The target is a RES domain-containing protein from Bacteroidota, and the sequence used here may be just one domain of it.

Target sequence: MIVYRIGRTKFSKDISGEGARLHGGRWNHILTSCIYTSESRALAVLEYTVNVNIDDIPRSLSISTFEIPDTGIQELAIKGLPGNWKEAPAPSSTKDLGTKLLRSANSPIIKIPSAIIPREFNFILNPQHPNSEDFKILDVEDFVYDVRIKLI

Starting minibinder, 94 residues: NLEEAEEKLLDAMADVMAKAKVLEKVQGKIAKKQENGEEPTEEDYKKLAEAQAEYAKSIREYEKRARRYMRALRRNGHHHMNDHELWRRFFHDF

Co-folded model of the target and the binder:
Amino acid sequence: MIVYRIGRTKFSKDISGEGARLHGGRWNHILTSCIYTSESRALAVLEYTVNVNIDDIPRSLSISTFEIPDTGIQELAIKGLPGNWKEAPAPSSTKDLGTKLLRSANSPIIKIPSAIIPREFNFILNPQHPNSEDFKILDVEDFVYDVRIKLI
Amino acid sequence: NLEEAEEKLLDAMADVMAKAKVLEKVQGKIAKKQENGEEPTEEDYKKLAEAQAEYAKSIREYEKRARRYMRALRRNGHHHMNDHELWRRFFHDF
């Protein structure tokens, strides 16, 4: 299956997950590596938009297209999520849950509802899982962010 | 200046990412040998130690550049952002 990530062009080919390891995210504490992706380019743009200030949008952005296995995906239902899972800034409850799942390494891929559009999905890739060798970057394309998205 | 500090920080992160992939590759080779009942060689462990040392060095350089970038931000009037907000400028993890 195909998933997408928006980021700085310099990091567009990363499959190590070191950014998340060093700085954390909604679903991981620091020291636990992972790669955040979205099921569509539109969702990836939306996730980027809510997590960036308009003045901090870099001049060099890319969309990375990943091919990942569509079997053995660990799906999380909203009913099983912490009650504050959509809170901003990200709560420790979601970091605790995601870190536990990544470290148990039952699946190379965790499918999680978007905190922004809960019927759409983000996919957290575990680069430390033995089957992470199956993650492939198919394409990296330049992305020009349309500032009208953040204005008004 | 702030632009130079940012570029050096991004270069240091790119180096961390590169060293992490080398380390993972070396660890994977040793793990495959152990899975197949093979003993890793002395050369395998030497390469592991070298990859670990290079990764650790890249992390220390990244942390050094991160502190320098944070100071450069403060000197340019960016006192209102906490450390988490500053890191989100580079990494958009949901």

The site includes target strand residues such as Arg5, Arg8 and Tyr36, a loop carrying Lys10 and Phe11, and a helical stretch from Glu18 to His23. The binder meets it with three helices and a short tail. All structures and binding outcomes here are computational estimates, and none has been measured. Each mutant is made from, and compared with, the best design so far, called the incumbent.

## Mutant 1: A31Q

What does A31Q, in the binder's first helix, do to binding?

Prediction: A loss of affinity is expected, and the starting design stays. Binder Ala31 has no stable contact with the target, yet with glutamine there the complex cannot be modelled reliably. The contacts do not explain why.

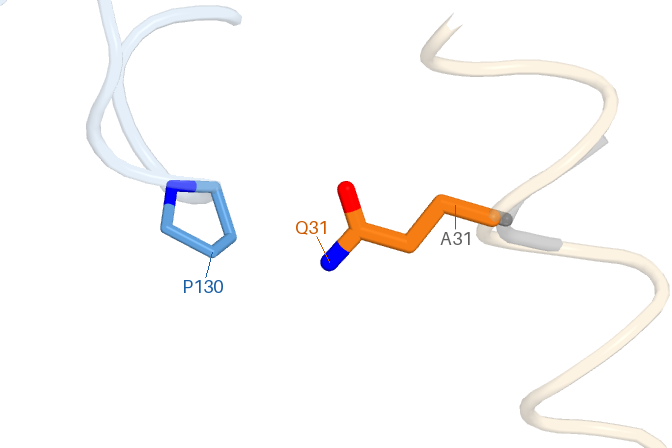
A31Q laid onto the earlier design's pose near target Pro130, with the old side chain gray, the new one orange and the target blue. These views use one predicted model apiece and draw its polar contacts as dashes; the text goes by what most predictions agree on, which may be fewer bonds.

## Mutant 2: R88S

How does R88S, in the third helix, compare?

Prediction: It is expected to reduce affinity sharply and is dropped. Binder Arg88 hydrogen-bonds to target Asn51, whereas the serine mutant has no dependable placement. Serine can also form hydrogen bonds, but is probably too short to reach across.

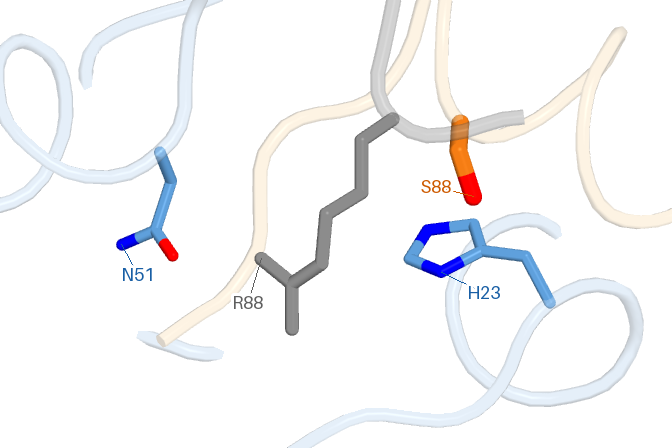
R88S with target His23 and Asn51.

## Mutant 3: I59T

What follows from I59T in the second helix?

Prediction: A large predicted loss, so isoleucine stays. Binder Ile59 rests against target Leu22, and the mutant's binding mode is uncertain. Threonine, smaller and more polar, may weaken this hydrophobic patch or the packing of the binder's own helices.

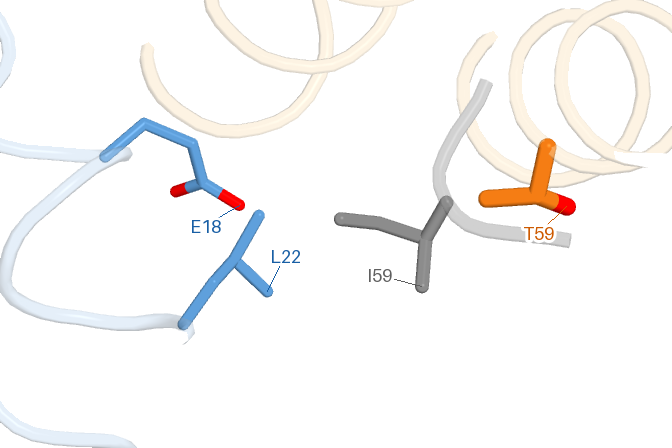
I59T beside target Glu18 and Leu22.

## Mutant 4: Y55M

What if the second helix carries Y55M?

Prediction: Affinity is expected to fall steeply, and the incumbent stands. Binder Tyr55 lies against target Glu18 and hydrogen-bonds to both Glu18 and Arg21. No trustworthy arrangement emerges for the mutant, plausibly because methionine has neither the flat ring nor the hydroxyl that serves these charged residues.

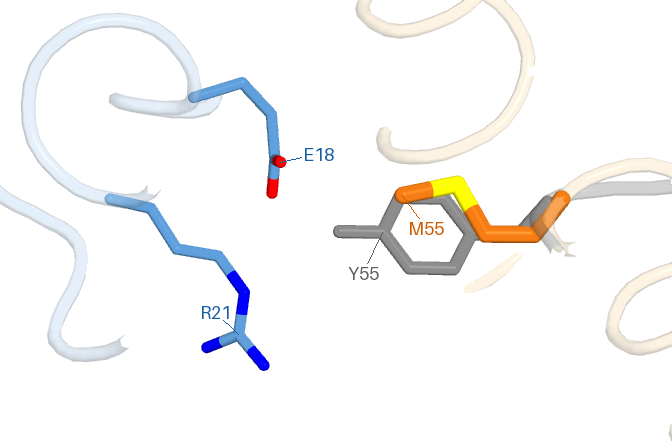
Y55M laid onto the earlier design's pose, with target Glu18 and Arg21.

## Mutant 5: A20K

How does A20K, a new positive charge on the first helix, fare?

Prediction: Expected affinity is about the same, and the mutation is not kept. Binder Ala20 touches target Glu18. Lysine keeps that contact, adds a salt bridge to it and reaches target Ser16, but also comes near the target's positive Arg21. Meanwhile binder Lys21 leaves target Ile15 and Ser16. These effects may cancel.

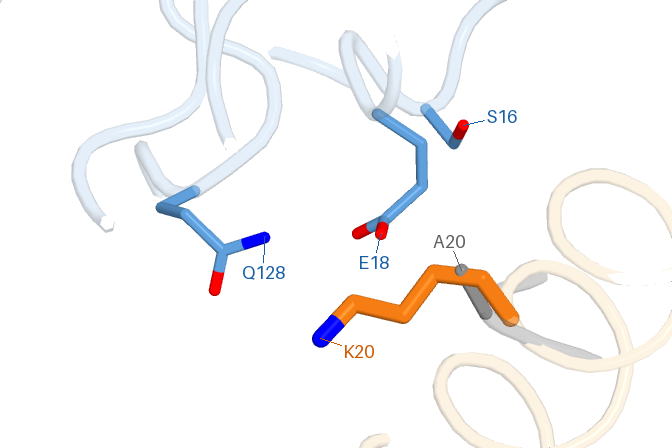
A20K with target Ser16, Glu18 and Gln128.

## Mutant 6: D11A/F94Q

What does D11A/F94Q do by changing the first helix and the tail together?

Prediction: The pair brings a large predicted loss and is discarded. In the incumbent, binder Asp11 forms a salt bridge with target Lys10, and binder Phe94 nestles among target Tyr36, Thr37, Glu47 and Asn122. The mutant cannot be placed with confidence. Losing the charge, the aromatic ring or both could be responsible.

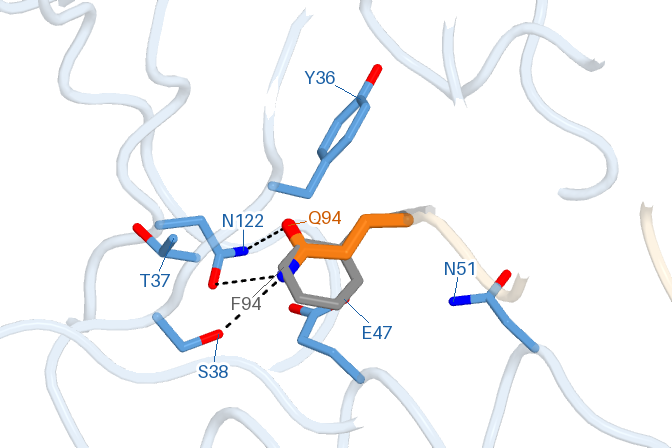
F94Q among target Tyr36, Thr37, Ser38, Glu47, Asn51 and Asn122.

## Mutant 7: M17K/F94K

What happens with M17K/F94K, which puts lysines in the first helix and the tail?

Prediction: This is expected to reduce affinity greatly, so neither is kept. Binder Met17 leans on target Phe11 and Asp14, while binder Phe94 sits by target Tyr36. The mutant yields no reliable complex. Burying charges in place of nonpolar side chains is probably costly. Both this mutant and the previous one remove Phe94, but neither isolates it.

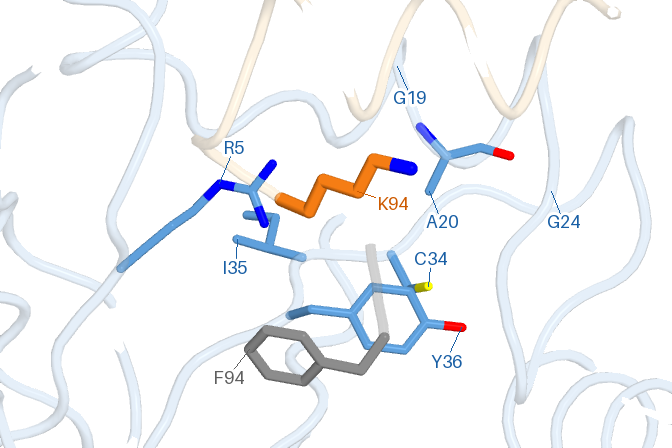
F94K laid onto the earlier design's pose, with target residues including Arg5, Ala20 and Tyr36.

## Mutant 8: K21Q/F90D

Where does K21Q/F90D, in the first and third helices, rank?

Prediction: Roughly level in expected affinity, which leaves the incumbent in place. Binder Lys21 touches target Ile15 and Ser16, and glutamine keeps only Ile15. Binder Phe90 lies against target Arg8, where aspartate adds a salt bridge while also touching target Phe11.

Elsewhere, binder Glu6 loses its salt bridge to Arg8, and binder Met13 and Ile59 leave target Leu22. Binder Glu3 pairs with target Arg59, and binder Glu24 meets target Ser16 but nears the like-charged Glu18. The mutant seems to trade contacts without net benefit.

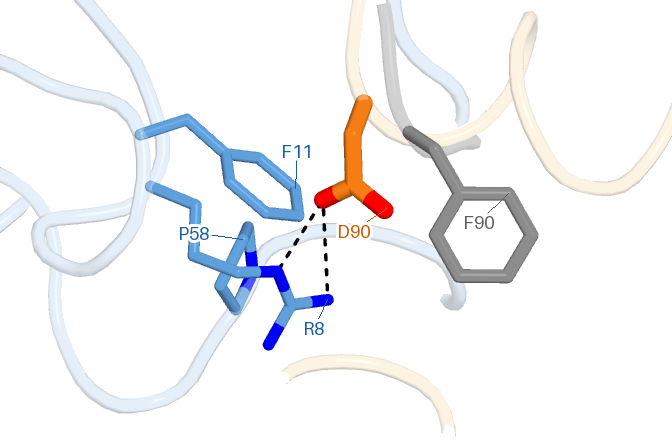
F90D with target Arg8, Phe11 and Pro58.

## Mutant 9: E24N

What is the effect of E24N in the first helix?

Prediction: A predicted gain makes this the new incumbent. Binder Glu24 has no lasting target contact, while asparagine hydrogen-bonds to the backbone of target Ser16 and to target Gln128. A neutral amide can donate hydrogen bonds that a carboxylate cannot, and it may sit more comfortably near target Glu18.

Other contacts shift too. Binder Glu3, His84 and Trp87 engage target Arg59, Ile30 and Leu22, respectively, while binder Glu6, Met13 and Lys21 lose their links to target Arg8, Leu22 and Ser16.

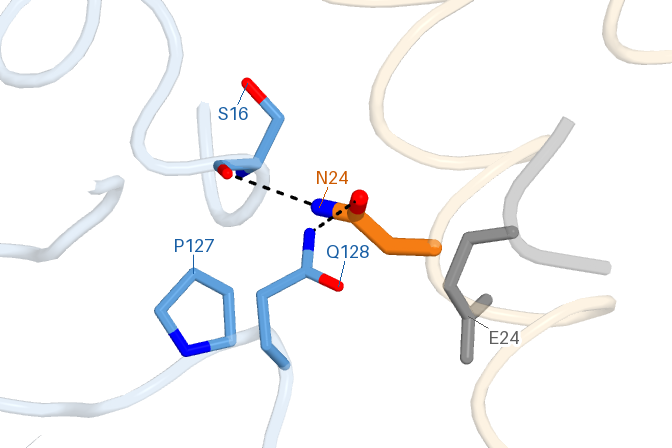
E24N with target Ser16, Pro127 and Gln128.

## Mutant 10: M17F/R88S

How does the new incumbent respond to M17F/R88S?

Prediction: With a predicted loss, so the pair is set aside. Binder Phe17 keeps methionine's contacts with target Phe11 and Asp14 and extends to Glu18 and Gly19. In this incumbent, binder Arg88 lies against target His23 and hydrogen-bonds to its backbone, whereas serine only grazes His23 and Asp56. Binder Phe91 also loses a backbone hydrogen bond to His23, and binder His84 and Trp87 part from target Ile30 and Gly19. Given mutant 2, serine is the likelier cause.

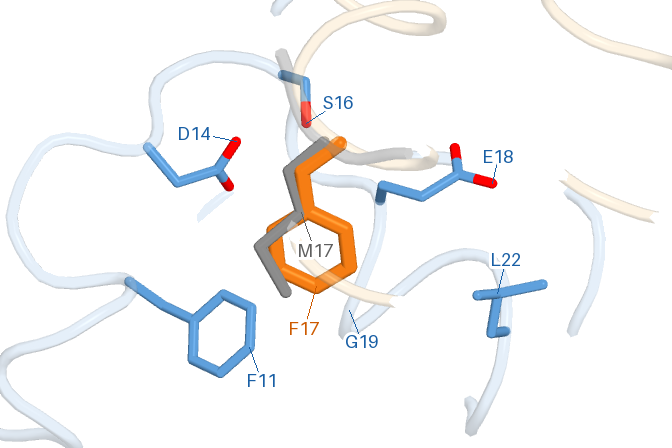
M17F with target Phe11, Asp14, Ser16, Glu18, Gly19 and Leu22.

## Mutant 11: M17F

What does M17F do alone?

Prediction: Little change in affinity is expected, and methionine stays. The ring again adds target Glu18 and Gly19 to the contacts with Phe11 and Asp14, perhaps offset by binder Glu3, His84 and Trp87 letting go of target Arg59, Ile30 and Gly19. This points to R88S as the source of the previous loss.

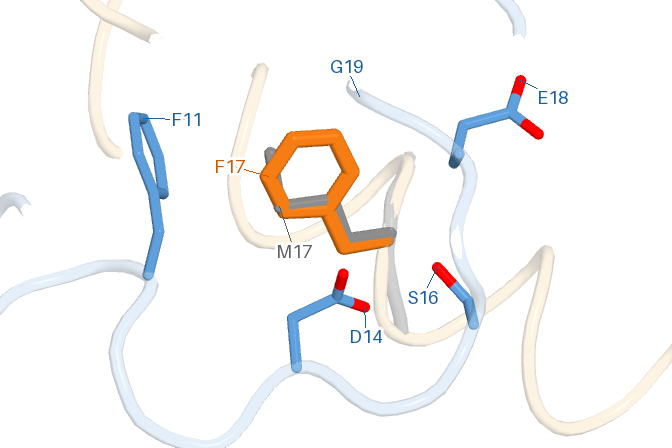
M17F with target Phe11, Asp14, Ser16, Glu18 and Gly19.

## Mutant 12: K21A

What comes of shortening a first-helix side chain with K21A?

Prediction: It is expected to enhance affinity, and it joins E24N in the incumbent. Binder Lys21 now touches only target Ile15, while alanine fits against both Ile15 and Ser16. A small, helix-favoring residue may settle more easily against this loop. The contacts explain the gain only partly, since binder Glu3, Ala14 and Asn24 lose interactions with target Arg59, Lys10 and Gln128.

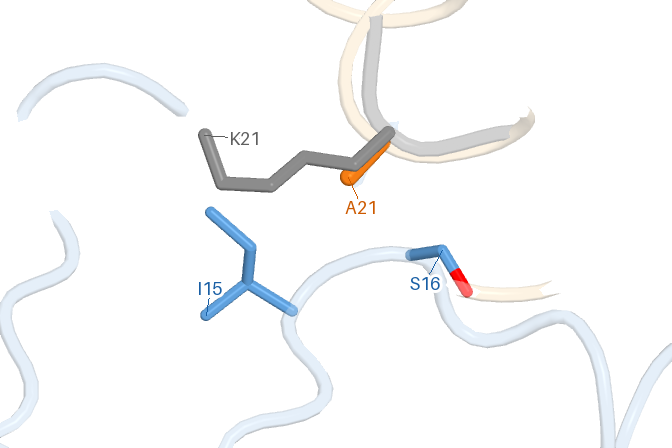
K21A beside target Ile15 and Ser16.

## Mutant 13: G28A/Y62L

How does G28A/Y62L, in the first and second helices, perform?

Prediction: The pair gives a predicted gain, and both mutations are carried forward. Binder Gly28 only brushes target Pro130, whereas alanine rests against it. Binder Tyr62 has no consistent target contact in the incumbent, and leucine there meets target Leu22.

Binder Ala31, Arg89 and Phe91 also gain packing against target Pro130, Asp56 and Leu22, while binder Glu7, Ala14 and Ala21 lose links to target Lys10, Phe11 and Ser16. Closer nonpolar packing and a steadier first helix could both contribute, but neither mutation is tested alone.

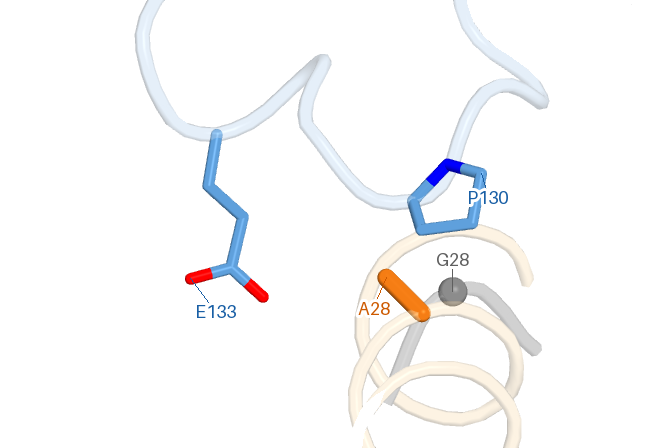
G28A with target Pro130 and Glu133.

## Mutant 14: A14K/R88H

What about A14K/R88H, in the first and third helices?

Prediction: Modelled affinity holds about steady, and the incumbent remains. Binder Ala14 skims target Lys10 and Phe11, and lysine makes fuller contact with Lys10. Binder Arg88, here only just reaching target Asp56, becomes a histidine that touches and hydrogen-bonds to target His23. Unlike serine, histidine may be large enough to serve at this position.

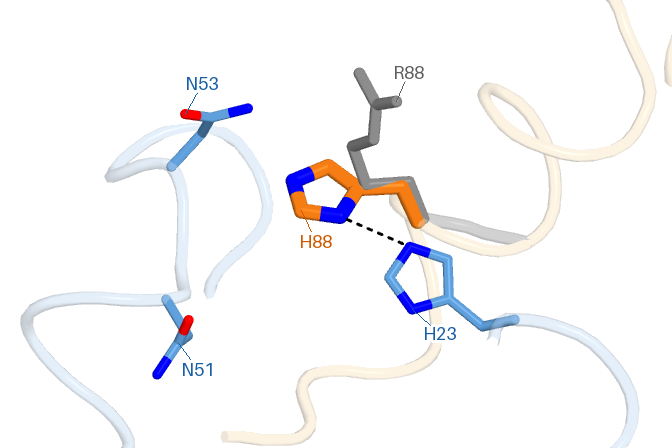
R88H with target His23, Asn51 and Asn53.

## Mutant 15: A20L/K32E

What results from A20L/K32E, both in the first helix?

Prediction: A large predicted loss, and neither is adopted. Binder Leu20 keeps alanine's contact with target Glu18 and adds Ser16. Binder Lys32 lies against target Pro130, but glutamate finds no stable partner. Binder Ala31 also leaves Pro130, and binder Tyr55 stops packing against Glu18 as binder Met17 starts to. Leucine may crowd Tyr55, or glutamate may loosen the Pro130 patch. Since A20K is tolerated, size alone at position 20 is an unlikely explanation.

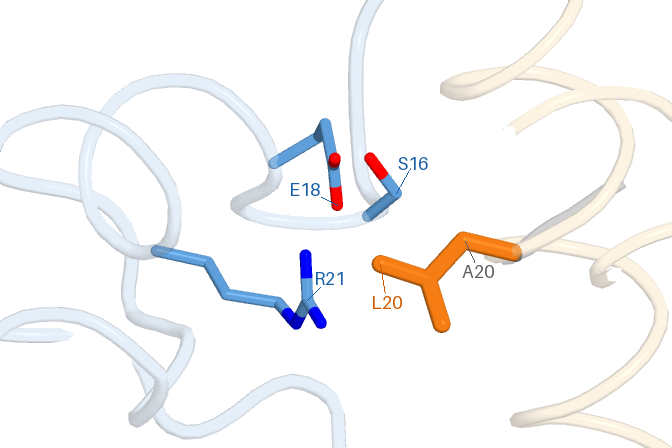
A20L with target Ser16, Glu18 and Arg21.

## The resulting design

The best design overall is mutant 13, which carries K21A/E24N/G28A/Y62L. It shows a large predicted gain over the start, and its interface is modelled with confidence.

Final sequence: NLEEAEEKLLDAMADVMAKAAVLNKVQAKIAKKQENGEEPTEEDYKKLAEAQAEYAKSIRELEKRARRYMRALRRNGHHHMNDHELWRRFFHDF

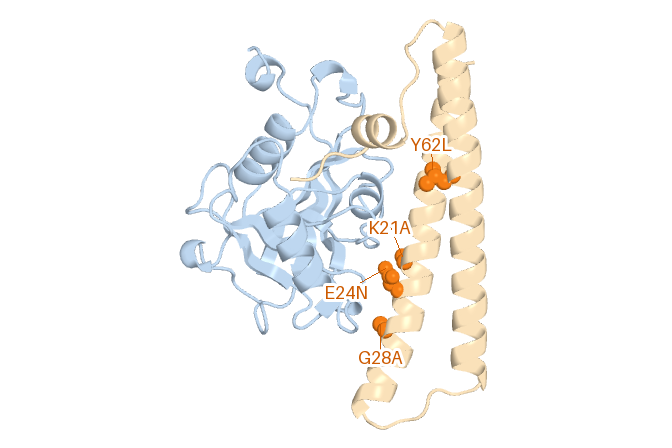
The whole final complex, with the target pale blue, the binder pale orange and the side chains that differ from the start as orange spheres.

## What does this target want from a binder?

The predictions favor a tyrosine at binder position 55, hydrogen-bonded to target Glu18 and Arg21. They also favor nonpolar cover for target Phe11, Leu22 and His23, supplied by binder Leu10, Met13, Met17, Leu62, Trp87 and Phe91. The tail keeps an aromatic Phe94 by target Tyr36, and binder Asp11, Arg89 and Asp93 complement the charges of target Lys10, Asp56 and Arg5.

Along the first helix, the models prefer a small alanine at 21 and a neutral asparagine at 24, with Ala28, Ala31 and Lys32 against target Pro130. The support for Ala28 and Leu62 applies to the pair.

The predictions argue against methionine at 55, serine at 88, glutamine at 31 and threonine at 59, even though Ile59 has no steady target contact in the final design. They also disfavor A20L/K32E and both pairs that replace Phe94. Extra contacts alone, as with A20K or M17F, are not enough for a predicted gain.